# Substitutions in a nanobody against a Cof-like hydrolase

The target, a Cof-like hydrolase from Anaerofustis (possibly one domain of it): MYELIAIDLDGTLLDDDKNITKENLKALNWCKKQNIITVLASGRGLSATRSIAKKISSFNDYHICCNGGLIFNTYKEDHKIIKTLNQNDFNNIIDDLRYINASVGVQSPDGFYYEINTNADMLKEKVFYSDKDLIKINLKNVKEPILITCYINNKKQYDEIFDIIKKYDINITQSEKNWIEIFPKGVNKYNALKIIADSYNIDKKNIIAIGDQTNDIEMVKNAGLGICVKNACKDLKDVSDMISPYSNNQNAVYHIIKEILKCSI

The starting nanobody (VHH): QWQLVESGGGLVQAGGSLRLSCTASGFTFSTYDMGWYRQTAGNEREWVAFIRSDGGSRYADSVKGRFTISRDNAKNTVYLQMNSLKPEDTAVYYCATAAFSRVALIWYWGQGTPVTVSS

The two are predicted to dock like this:
């Protein structure tokens, strides 16, 4: 029977206002009472993911941020670095992003950093940070870079960044209209999820995974039950075992928990 | 340094009961999940039971309904109540916890406490 539910944040658990609805929260609280482990799996950085995790977690819950680059505990300062960007590649990417005057943030194990000349207000406006975790620095001084995040206003900026990143053997994704995430090859949400599940002695056949975008494909495809929300991209729908008739704005997670786990709330 | 010390093992007849204890030191016990494992000679350790830091518990199918895991965070102790014991429950029982380091999942084990169930 299902013992773990892995859930994407933006476009899945979170509505378009970036909130967890009362219905979704009630369903997740029911899972907790049933000893069903809840794992968040997000492209967001550590602080932005942890703030959501605190609304649904107990003391010893582990979650996934940086598209699988980092496993963290909700309340403890335990975290596991899965992989970092090669330092030489990172330095060259920062130089190229500076040349096009991109708005850039970088997650490392000890903080989220932004470029001296970057407009920090755009980074603050997004759910990726809190003020005490956002540190202004020369980005080439960042050690162990896990994730590069870029804010974009238009397709021209997207194309410029994409052309830079294509030169390197690294991952790039756009999980939201104004955001690009750059992270190491071989990093995905499922590989991180498997490490967490193994620590609980939970087989993949006992895992439900829920997502909406291409960075959820490995998780949804490999789980015992892979589900996408109504608003999911085509590529994810094509590999899902089920497609929810509800979107992220229609309490999809609540309905999945109620119907699949036979919740009596 | 992290230490786990099991006690309470021994010889018992089939159908009998034993209560195992595991006392922890060197870490903030109340924030870590705890498990019991068992091992027979020549075999890999087998998971038996798991208790979350908040008290939620899980059991292997072979022991469900007979064994109960519990914890006392004030005493830094996890317990395994074993009822309706069978000869196939004969093993060395270990308590364990795991923590992530920056590079690996690290397991911490006790020394083990032997349990023998006679027919």
């Amino acid at each position: 029977m299902y013992e773990l539910i892995a859930i994407d944040l933006d476009g899945t658990l979170l509505d378009d206002d970036k909130n967890i609805t009362k219905e979704n929260l009630k369903a997740l609280n029911w899972c907790k009472k049933q000893n069903i482990i809840t794992v968040l799996a997000s492209g967001r950085g550590l602080s932005a993911t942890r703030s959501i995790a605190k609304k649904i977690s107990s003391f010893n819950d582990y979650h996934i941020c940086c598209n699988g680059g980092l496993i963290f505990n909700t309340y403890k300062e335990d975290h596991k670095i899965i992989k970092t960007l090669n330092q030489n590649d990172f330095n060259n990417i920062i130089d190229d992003l500076r040349y096009i005057n991109a708005s850039v943030g970088v997650q490392s194990p000890d903080g989220f950093y932004y470029e001296i000349n970057t407009n920090a207000d755009m980074l603050k406006e997004k759910v990726f940070y809190s003020d005490k975790d956002l540190i202004k620095i020369n980005l080439k001084n960042v050690k162990e870079p896990i994730l590069i995040t870029c804010y974009i206003n238009n397709k021209k900026q997207y194309d410029e960044i994409f052309d830079i990143i294509k030169k390197y053997d690294i991952n790039i994704t756009q999980s939201e209209k104004n955001w690009i995430e750059i992270f190491p090859k071989g990093v995905n949400k499922y590989n991180a999820l498997k490490i967490i599940a193994d620590s609980y002695n939970i087989d993949k056949k006992n895992i439900i995974a829920i997502g909406d975008q291409t960075n959820d494909i490995e998780m949804v495809k490999n789980a015992g039950l892979g589900i996408c929300v109504k608003n999911a991209c085509k590529d994810l729908k094509d590999v899902s075992d089920m497609i929810s008739p509800y979107s992220n704005n229609q309490n999809a997670v609540y309905h999945i928990i109620k119907e699949i786990l036979k919740c009596s709330i | 340094q992290w230490q786990l010390v099991e006690s309470g093992g021994g010889l018992v007849q089939a159908g009998g009961s034993l209560r195992l204890s595991c006392t922890a030191s060197g870490f903030t016990f109340s924030t870590y999940d705890m498990g019991w494992y068992r091992q027979t000679a020549g075999n890999e350790r087998e998971w038996v039971a798991f208790i979350r830091s908040d008290g939620g518990s899980r059991y292997a199918d072979s022991v469900k309904g007979r064994f109960t895991i519990s914890r006392d965070n004030a005493k830094n102790t996890v317990y395994l109540q074993m009822n309706s014991l069978k000869p196939e429950d004969t093993a060395v029982y270990y308590c364990a916890t795991a923590a992530f380091s920056r590079v690996a999942l690290i397991w911490y084990w006790g020394q083990g406490t032997p349990v023998t169930v006679s027919s």

The site combines a target helix bearing I195, I196, S199 and Y200, strands bearing Y62, I71 and H79 to I81, and loops with charged residues such as E3, D61, K76 and E144. Nothing here is measured in an experiment: structures and binding effects alike are computed.

Numbering runs sequentially along each chain, not by an antibody scheme. Below, residues belong to the nanobody unless marked as the target's. Each variant is built on and compared with the working design, the best so far. Initially that is the starting nanobody, which cannot be placed reliably on the target.

## Y32Q, G56Q and R102A

Does the variant with Y32Q, G56Q and R102A hold the target more tightly? Seemingly not; its predicted grip loosens. CDR1 loses an aromatic ring, CDR2 a flexible glycine and CDR3 a positive charge. Neither design has a dependable pose, so contacts cannot explain the result, and the starting sequence stays.

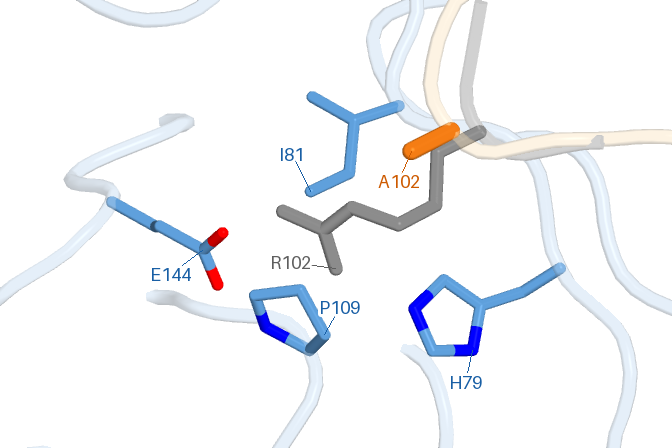
R102A is shown near target H79, I81, P109 and E144, with the old side chain gray, the new one orange and target residues blue. Only one of the repeated predictions is pictured each time, with dashes for its possible hydrogen bonds; the description keeps to bonds found in a majority of the models.

## Y32H and R58N

Do Y32H and R58N weaken binding? Yes, they are predicted to. CDR1 gets a smaller ring, and CDR2 trades a long cation for a short amide. With placement still uncertain, neither can be blamed individually, and both are dropped.

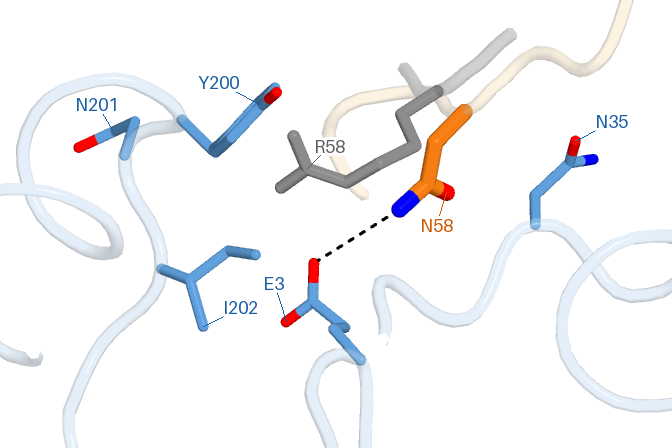
R58N is shown with target E3, N35, Y200, N201 and I202.

## D33N and R102G

Would you expect D33N and R102G to loosen the nanobody's hold? Yes, the computed hold loosens, and neither is kept. CDR1 and CDR3 each lose a charge, and glycine may make CDR3 floppier, but there are no trustworthy contacts to check this against.

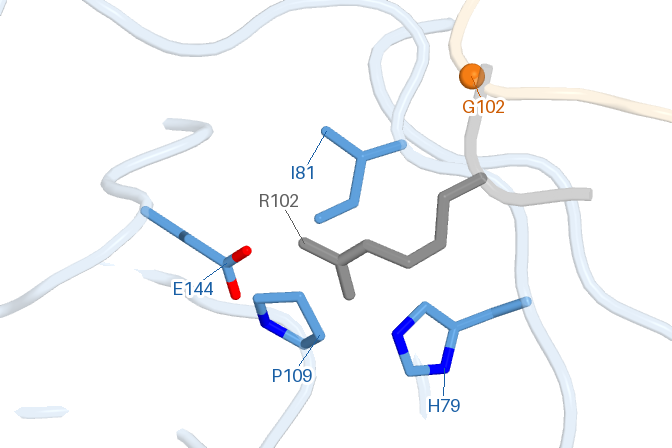
R102G is shown with target H79, I81, P109 and E144.

## T31S, S53M and A104Y

Does the variant with T31S, S53M and A104Y grip more tightly? Seemingly not; its modelled grip weakens. It trims a methyl group from CDR1 and adds bulk to CDR2 and CDR3. No clear binding mode emerges to explain the loss, and the start remains the working design.

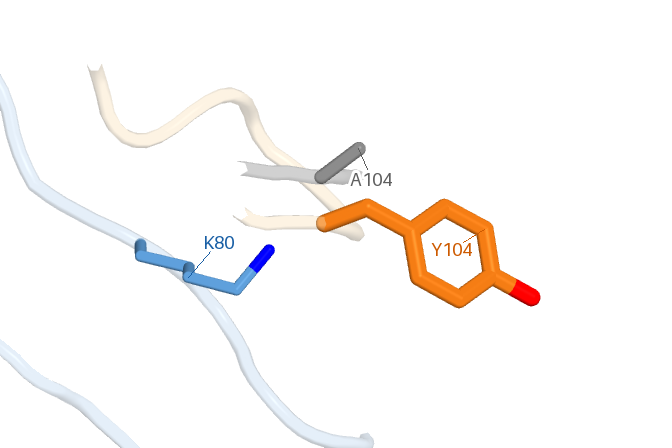
A104Y is shown beside target K80.

## S57H, R102H and L105H

Do S57H, R102H and L105H weaken binding? No, they strengthen predicted binding, and the nanobody now takes a well-defined position. In CDR3, H102 pairs its backbone with that of target I81, rests against that residue and hydrogen-bonds to target E144. H105 lies against target S199, while H57 in CDR2 only grazes target N35.

A compact ring that can both pack and hydrogen-bond plausibly suits position 102, though the gain belongs to the three substitutions together. All enter the working design.

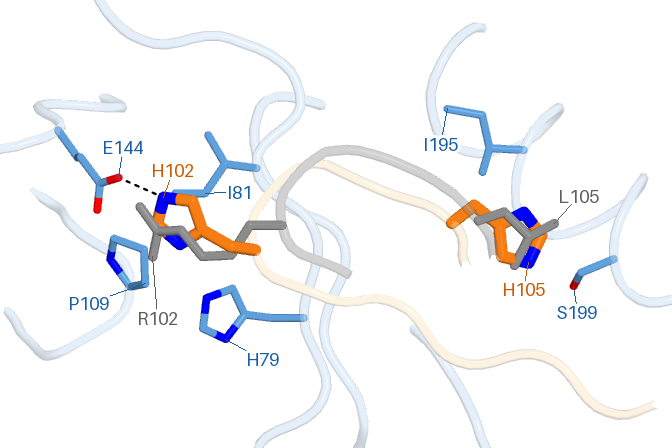
R102H and L105H are shown with target H79, I81, P109, E144, I195 and S199.

## R58N

Would you expect R58N alone to loosen the hold? Yes, the predicted hold loosens greatly. R58 in CDR2 forms a salt bridge with target E3, hydrogen-bonds to the backbone of target Y200 and N201, and leans on target I202. With asparagine, the nanobody has no reliable placement, probably because the short, neutral side chain cannot span these partners. R58 stays.

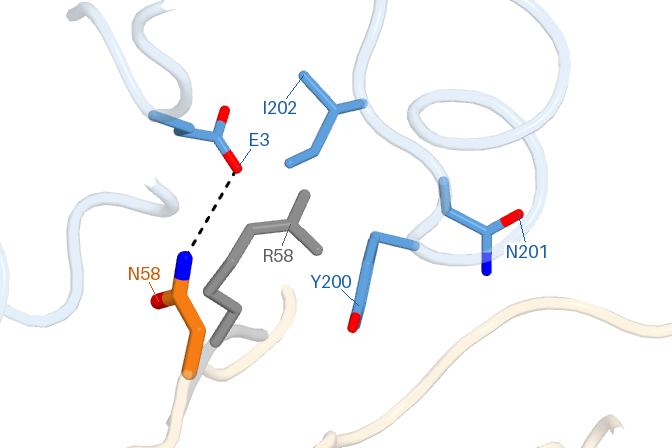
R58N is shown with target E3, Y200, N201 and I202.

## D33T

Does the D33T variant hold on more tightly? Seemingly not; its computed grip is far looser and its pose becomes uncertain. D33 in CDR1 only brushes target Y200, so its contacts do not explain so large a loss. Aspartate might help organize the nanobody's own loops, and it is retained.

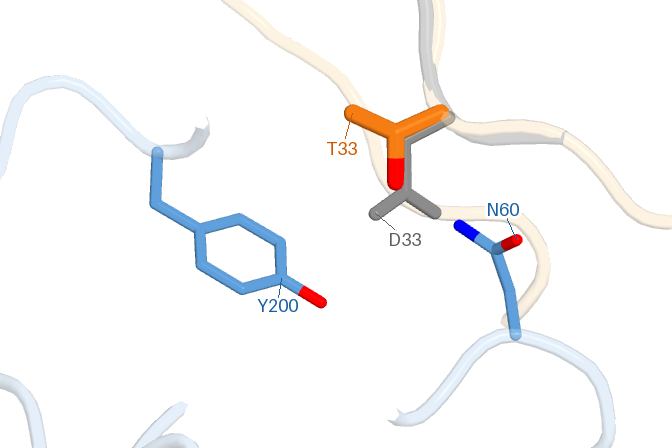
D33T is overlaid on the working design's pose, near target N60 and Y200.

## T31M and S101T

Do T31M and S101T weaken binding? No, modelled binding strengthens. In CDR1, T31 offers a backbone hydrogen bond to target K76. M31 keeps it, adds another to target N60 and packs against target K76. Position 101 in CDR3 skims target H79 before and after. Elsewhere, D54 gains a salt bridge with target K32, and H102 a hydrogen bond to target H79.

Methionine may suit the hydrocarbon stem of the target lysine, but its effect cannot be separated from threonine's. Both are carried forward.

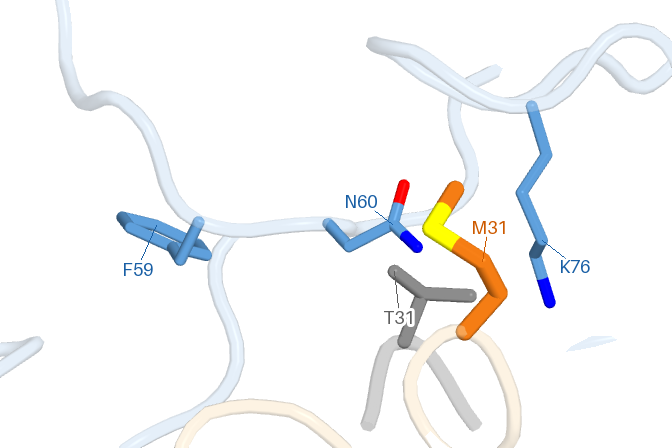
T31M is shown with target F59, N60 and K76.

## H57S

Would you expect H57S to loosen the hold? No, the predicted hold is about the same. H57 makes a backbone hydrogen bond to target N35, whereas serine hardly reaches that residue. This contact appears dispensable, which suggests that the earlier gain from three histidines owes more to CDR3. The working design keeps H57.

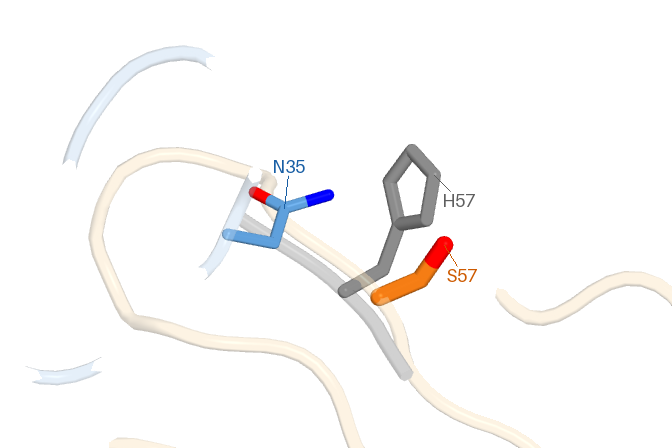
H57S is shown beside target N35.

## Y32F, R52S and A104V

Does the variant with Y32F, R52S and A104V bind more tightly? Seemingly not; its predicted grip loosens sharply and no dependable pose remains. In the working design, Y32 rests on target K76, R52 in CDR2 forms a salt bridge with target D61, and A104 grazes target K80. Serine cannot replace that salt bridge, a plausible cause, although the other substitutions may contribute. None is kept.

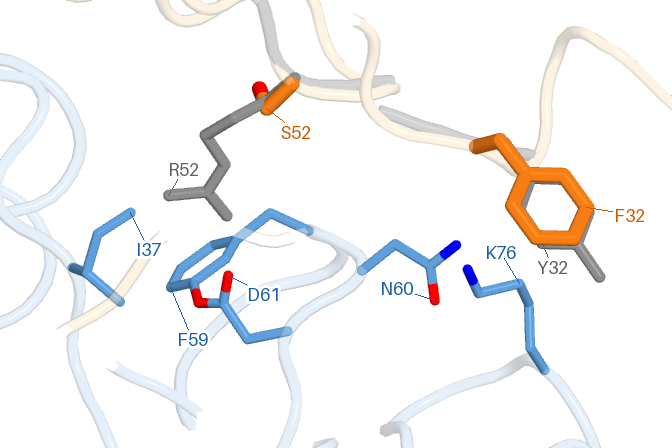
R52S and Y32F are overlaid on the working design's pose, near target F59, N60, D61 and K76.

## M31Y, R52V and V103M

Do M31Y, R52V and V103M weaken binding? Yes, severely in the prediction, which no longer settles on a pose. Valine removes the charge that pairs with target D61, and rigid tyrosine may fit poorly where M31 meets target N60 and K76. V103 bonds to target K80 through its backbone, which methionine could in principle also do. Charge loss at 52 is again a suspect, without being isolated. All three are discarded.

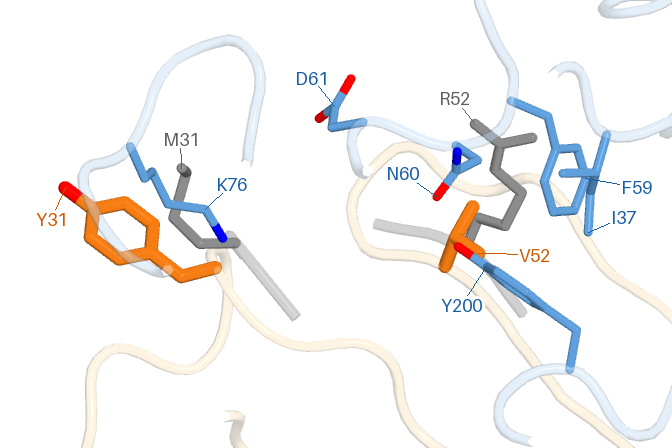
R52V and M31Y are shown with target F59, N60, D61, K76 and Y200.

## M31L and H57T

Would you expect M31L and H57T to loosen the hold? Yes, the computed hold is much weaker. M31's contacts with target N60 and K76, and H57's with target N35, give way to an uncertain placement. Since position 57 tolerates serine, branched leucine at 31 may be the poor fit, though threonine's own branching could also disturb CDR2. The working design is unchanged.

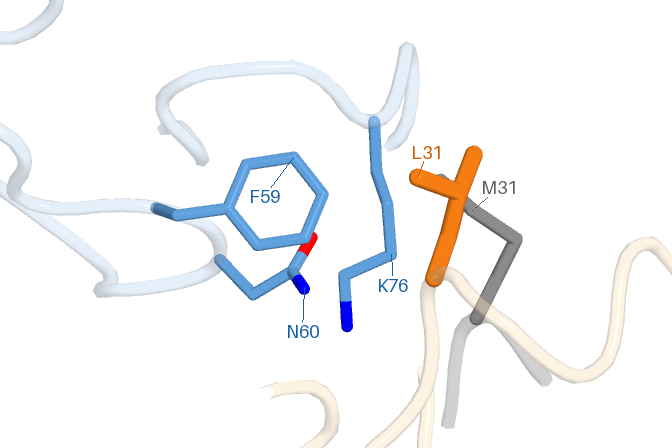
M31L is shown with target F59, N60 and K76.

## F100K, T101N and H102F

Does the variant with F100K, T101N and H102F hold more tightly? Seemingly not; its modelled grip is far weaker, with no clear pose. F100 nestles among target Y62, I71, H79, K80 and I195, and its backbone bonds to target D78. T101 only brushes target H79, while H102 pairs with the backbone of target H79 and I81 and hydrogen-bonds to target H79 and E144.

Lysine would put a charge in a largely hydrophobic pocket, and phenylalanine at 102 lacks histidine's hydrogen-bonding nitrogens. Either could account for the loss, and the variant is set aside.

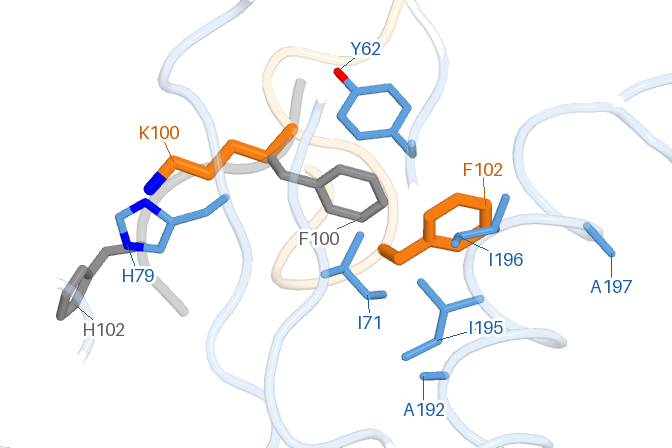
H102F and F100K are overlaid on the working design's pose, near target Y62, I71, H79, I195 and I196.

## R52K and V103W

Do R52K and V103W weaken binding? No, they are predicted to strengthen it. K52 preserves the salt bridge with target D61, consistent with a need for positive charge here. W103 keeps the backbone hydrogen bond to target K80 and adds packing against target I81 and T84. The broad ring may help, but neither substitution is tested alone. Both join the working design.

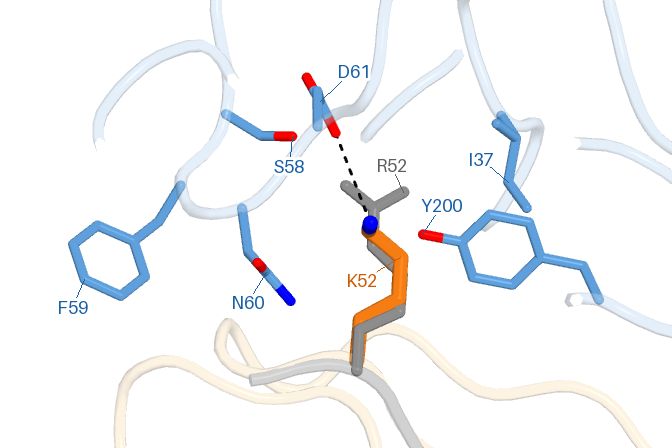
R52K is shown with target I37, S58, F59, N60, D61 and Y200.

## D33Y and H105Q

Would you expect D33Y and H105Q to loosen the hold? Yes, the modelled hold loosens drastically, and the placement becomes unreliable. In the working design, D33 now hydrogen-bonds to target Y200, and H105 sits against target S199. Together with D33T, this suggests that position 33 needs a small acidic side chain, although glutamine at 105 may share the blame. Neither is adopted.

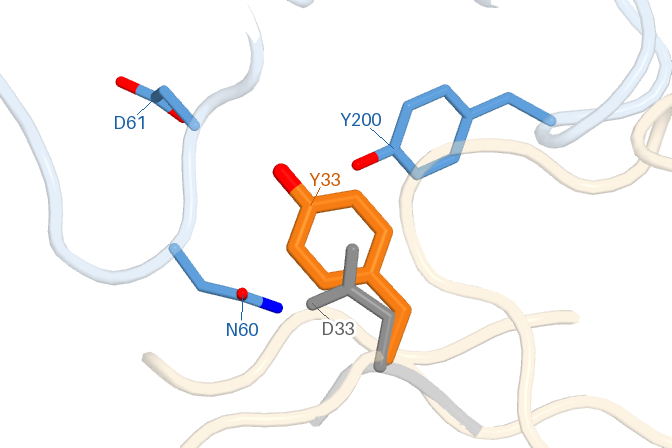
D33Y is overlaid on the working design's pose, near target N60, D61 and Y200.

## S30A

Does the S30A variant hold on more tightly? Seemingly not; its predicted grip stays similar. Neither side chain at this CDR1 position makes lasting contact with the target. Neighboring M31 loses its backbone hydrogen bond to target N60, apparently at little cost. S30 stays.

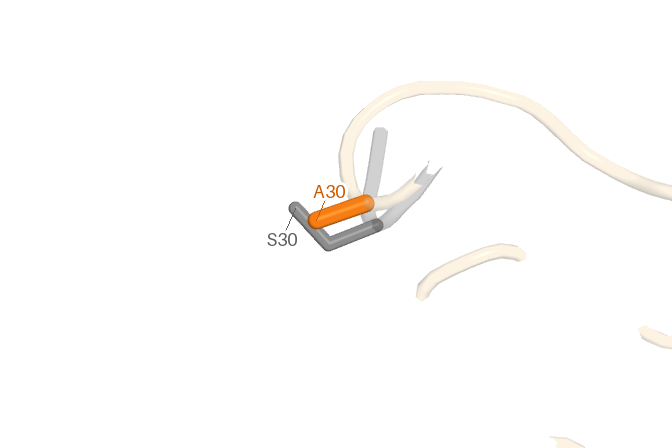
S30A is shown with no target residue close enough to draw.

## H105V

Does H105V weaken binding? No, computed binding strengthens. H105 lies against target S199, whereas valine packs against target K80. Nearby, F100 gains contact with target S199 and loses its packing on target H79, H102 gains target P109, and W103 loses target T84. A smaller, nonpolar side chain may suit the lysine's stem and let CDR3 settle more snugly. The substitution is kept.

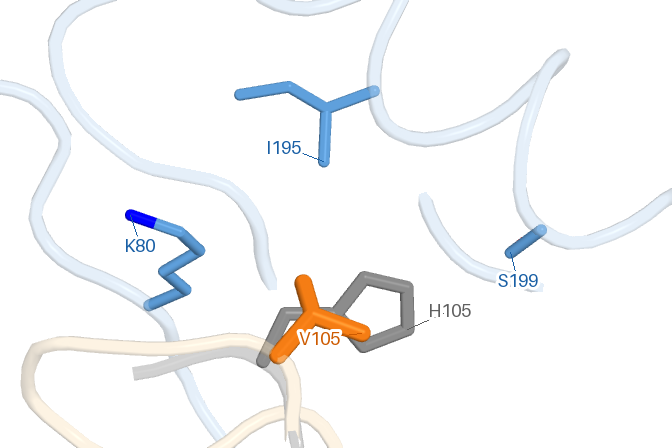
H105V is shown with target K80, I195 and S199.

## The resulting design

The H105V variant is the best overall and is predicted to bind far better than the start. It carries T31M, R52K, S57H, S101T, R102H, V103W and L105V.

Its sequence: QWQLVESGGGLVQAGGSLRLSCTASGFTFSMYDMGWYRQTAGNEREWVAFIKSDGGHRYADSVKGRFTISRDNAKNTVYLQMNSLKPEDTAVYYCATAAFTHWAVIWYWGQGTPVTVSS

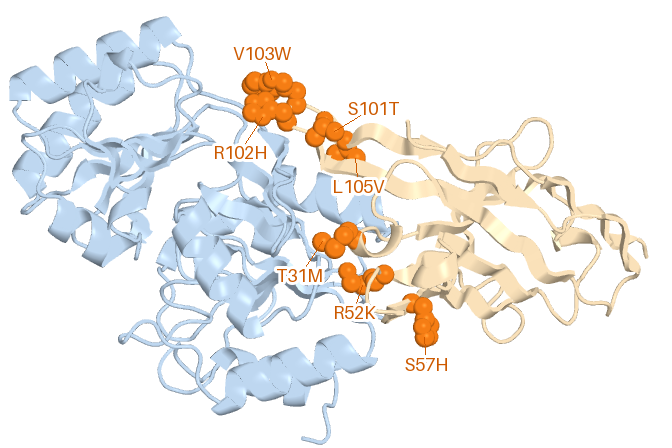
The whole complex is shown with the target pale blue, the nanobody pale orange and side chains that differ from the start as orange spheres.

## What this target wants from a binder

The predictions favor a CDR3 that combines hydrophobic packing with backbone pairing. Aromatic F100 fills the pocket around target Y62, I71, I195 and I196, while H102 pairs with the target strand at H79 and I81 and hydrogen-bonds to target E144. Small, nonpolar valine is preferred to histidine at 105, and tryptophan is accommodated at 103.

In CDR2, they favor positive charges facing the target's acids: arginine at 58 for target E3, and lysine or arginine at 52 for target D61. In CDR1, they favor aspartate at 33, with flexible M31 and aromatic Y32 against target K76. Framework Y37 and W47 meet target N201, F50 meets target Y200 and W107 meets target S199, though no variant probes them.

The clearest things to avoid are R58N and D33T, each a large predicted loss alone. Combined substitutions also caution against a neutral residue at 52, leucine or tyrosine at 31, a charge at 100 and phenylalanine at 102. Alanine at 30 and serine at 57 are expected to make little difference.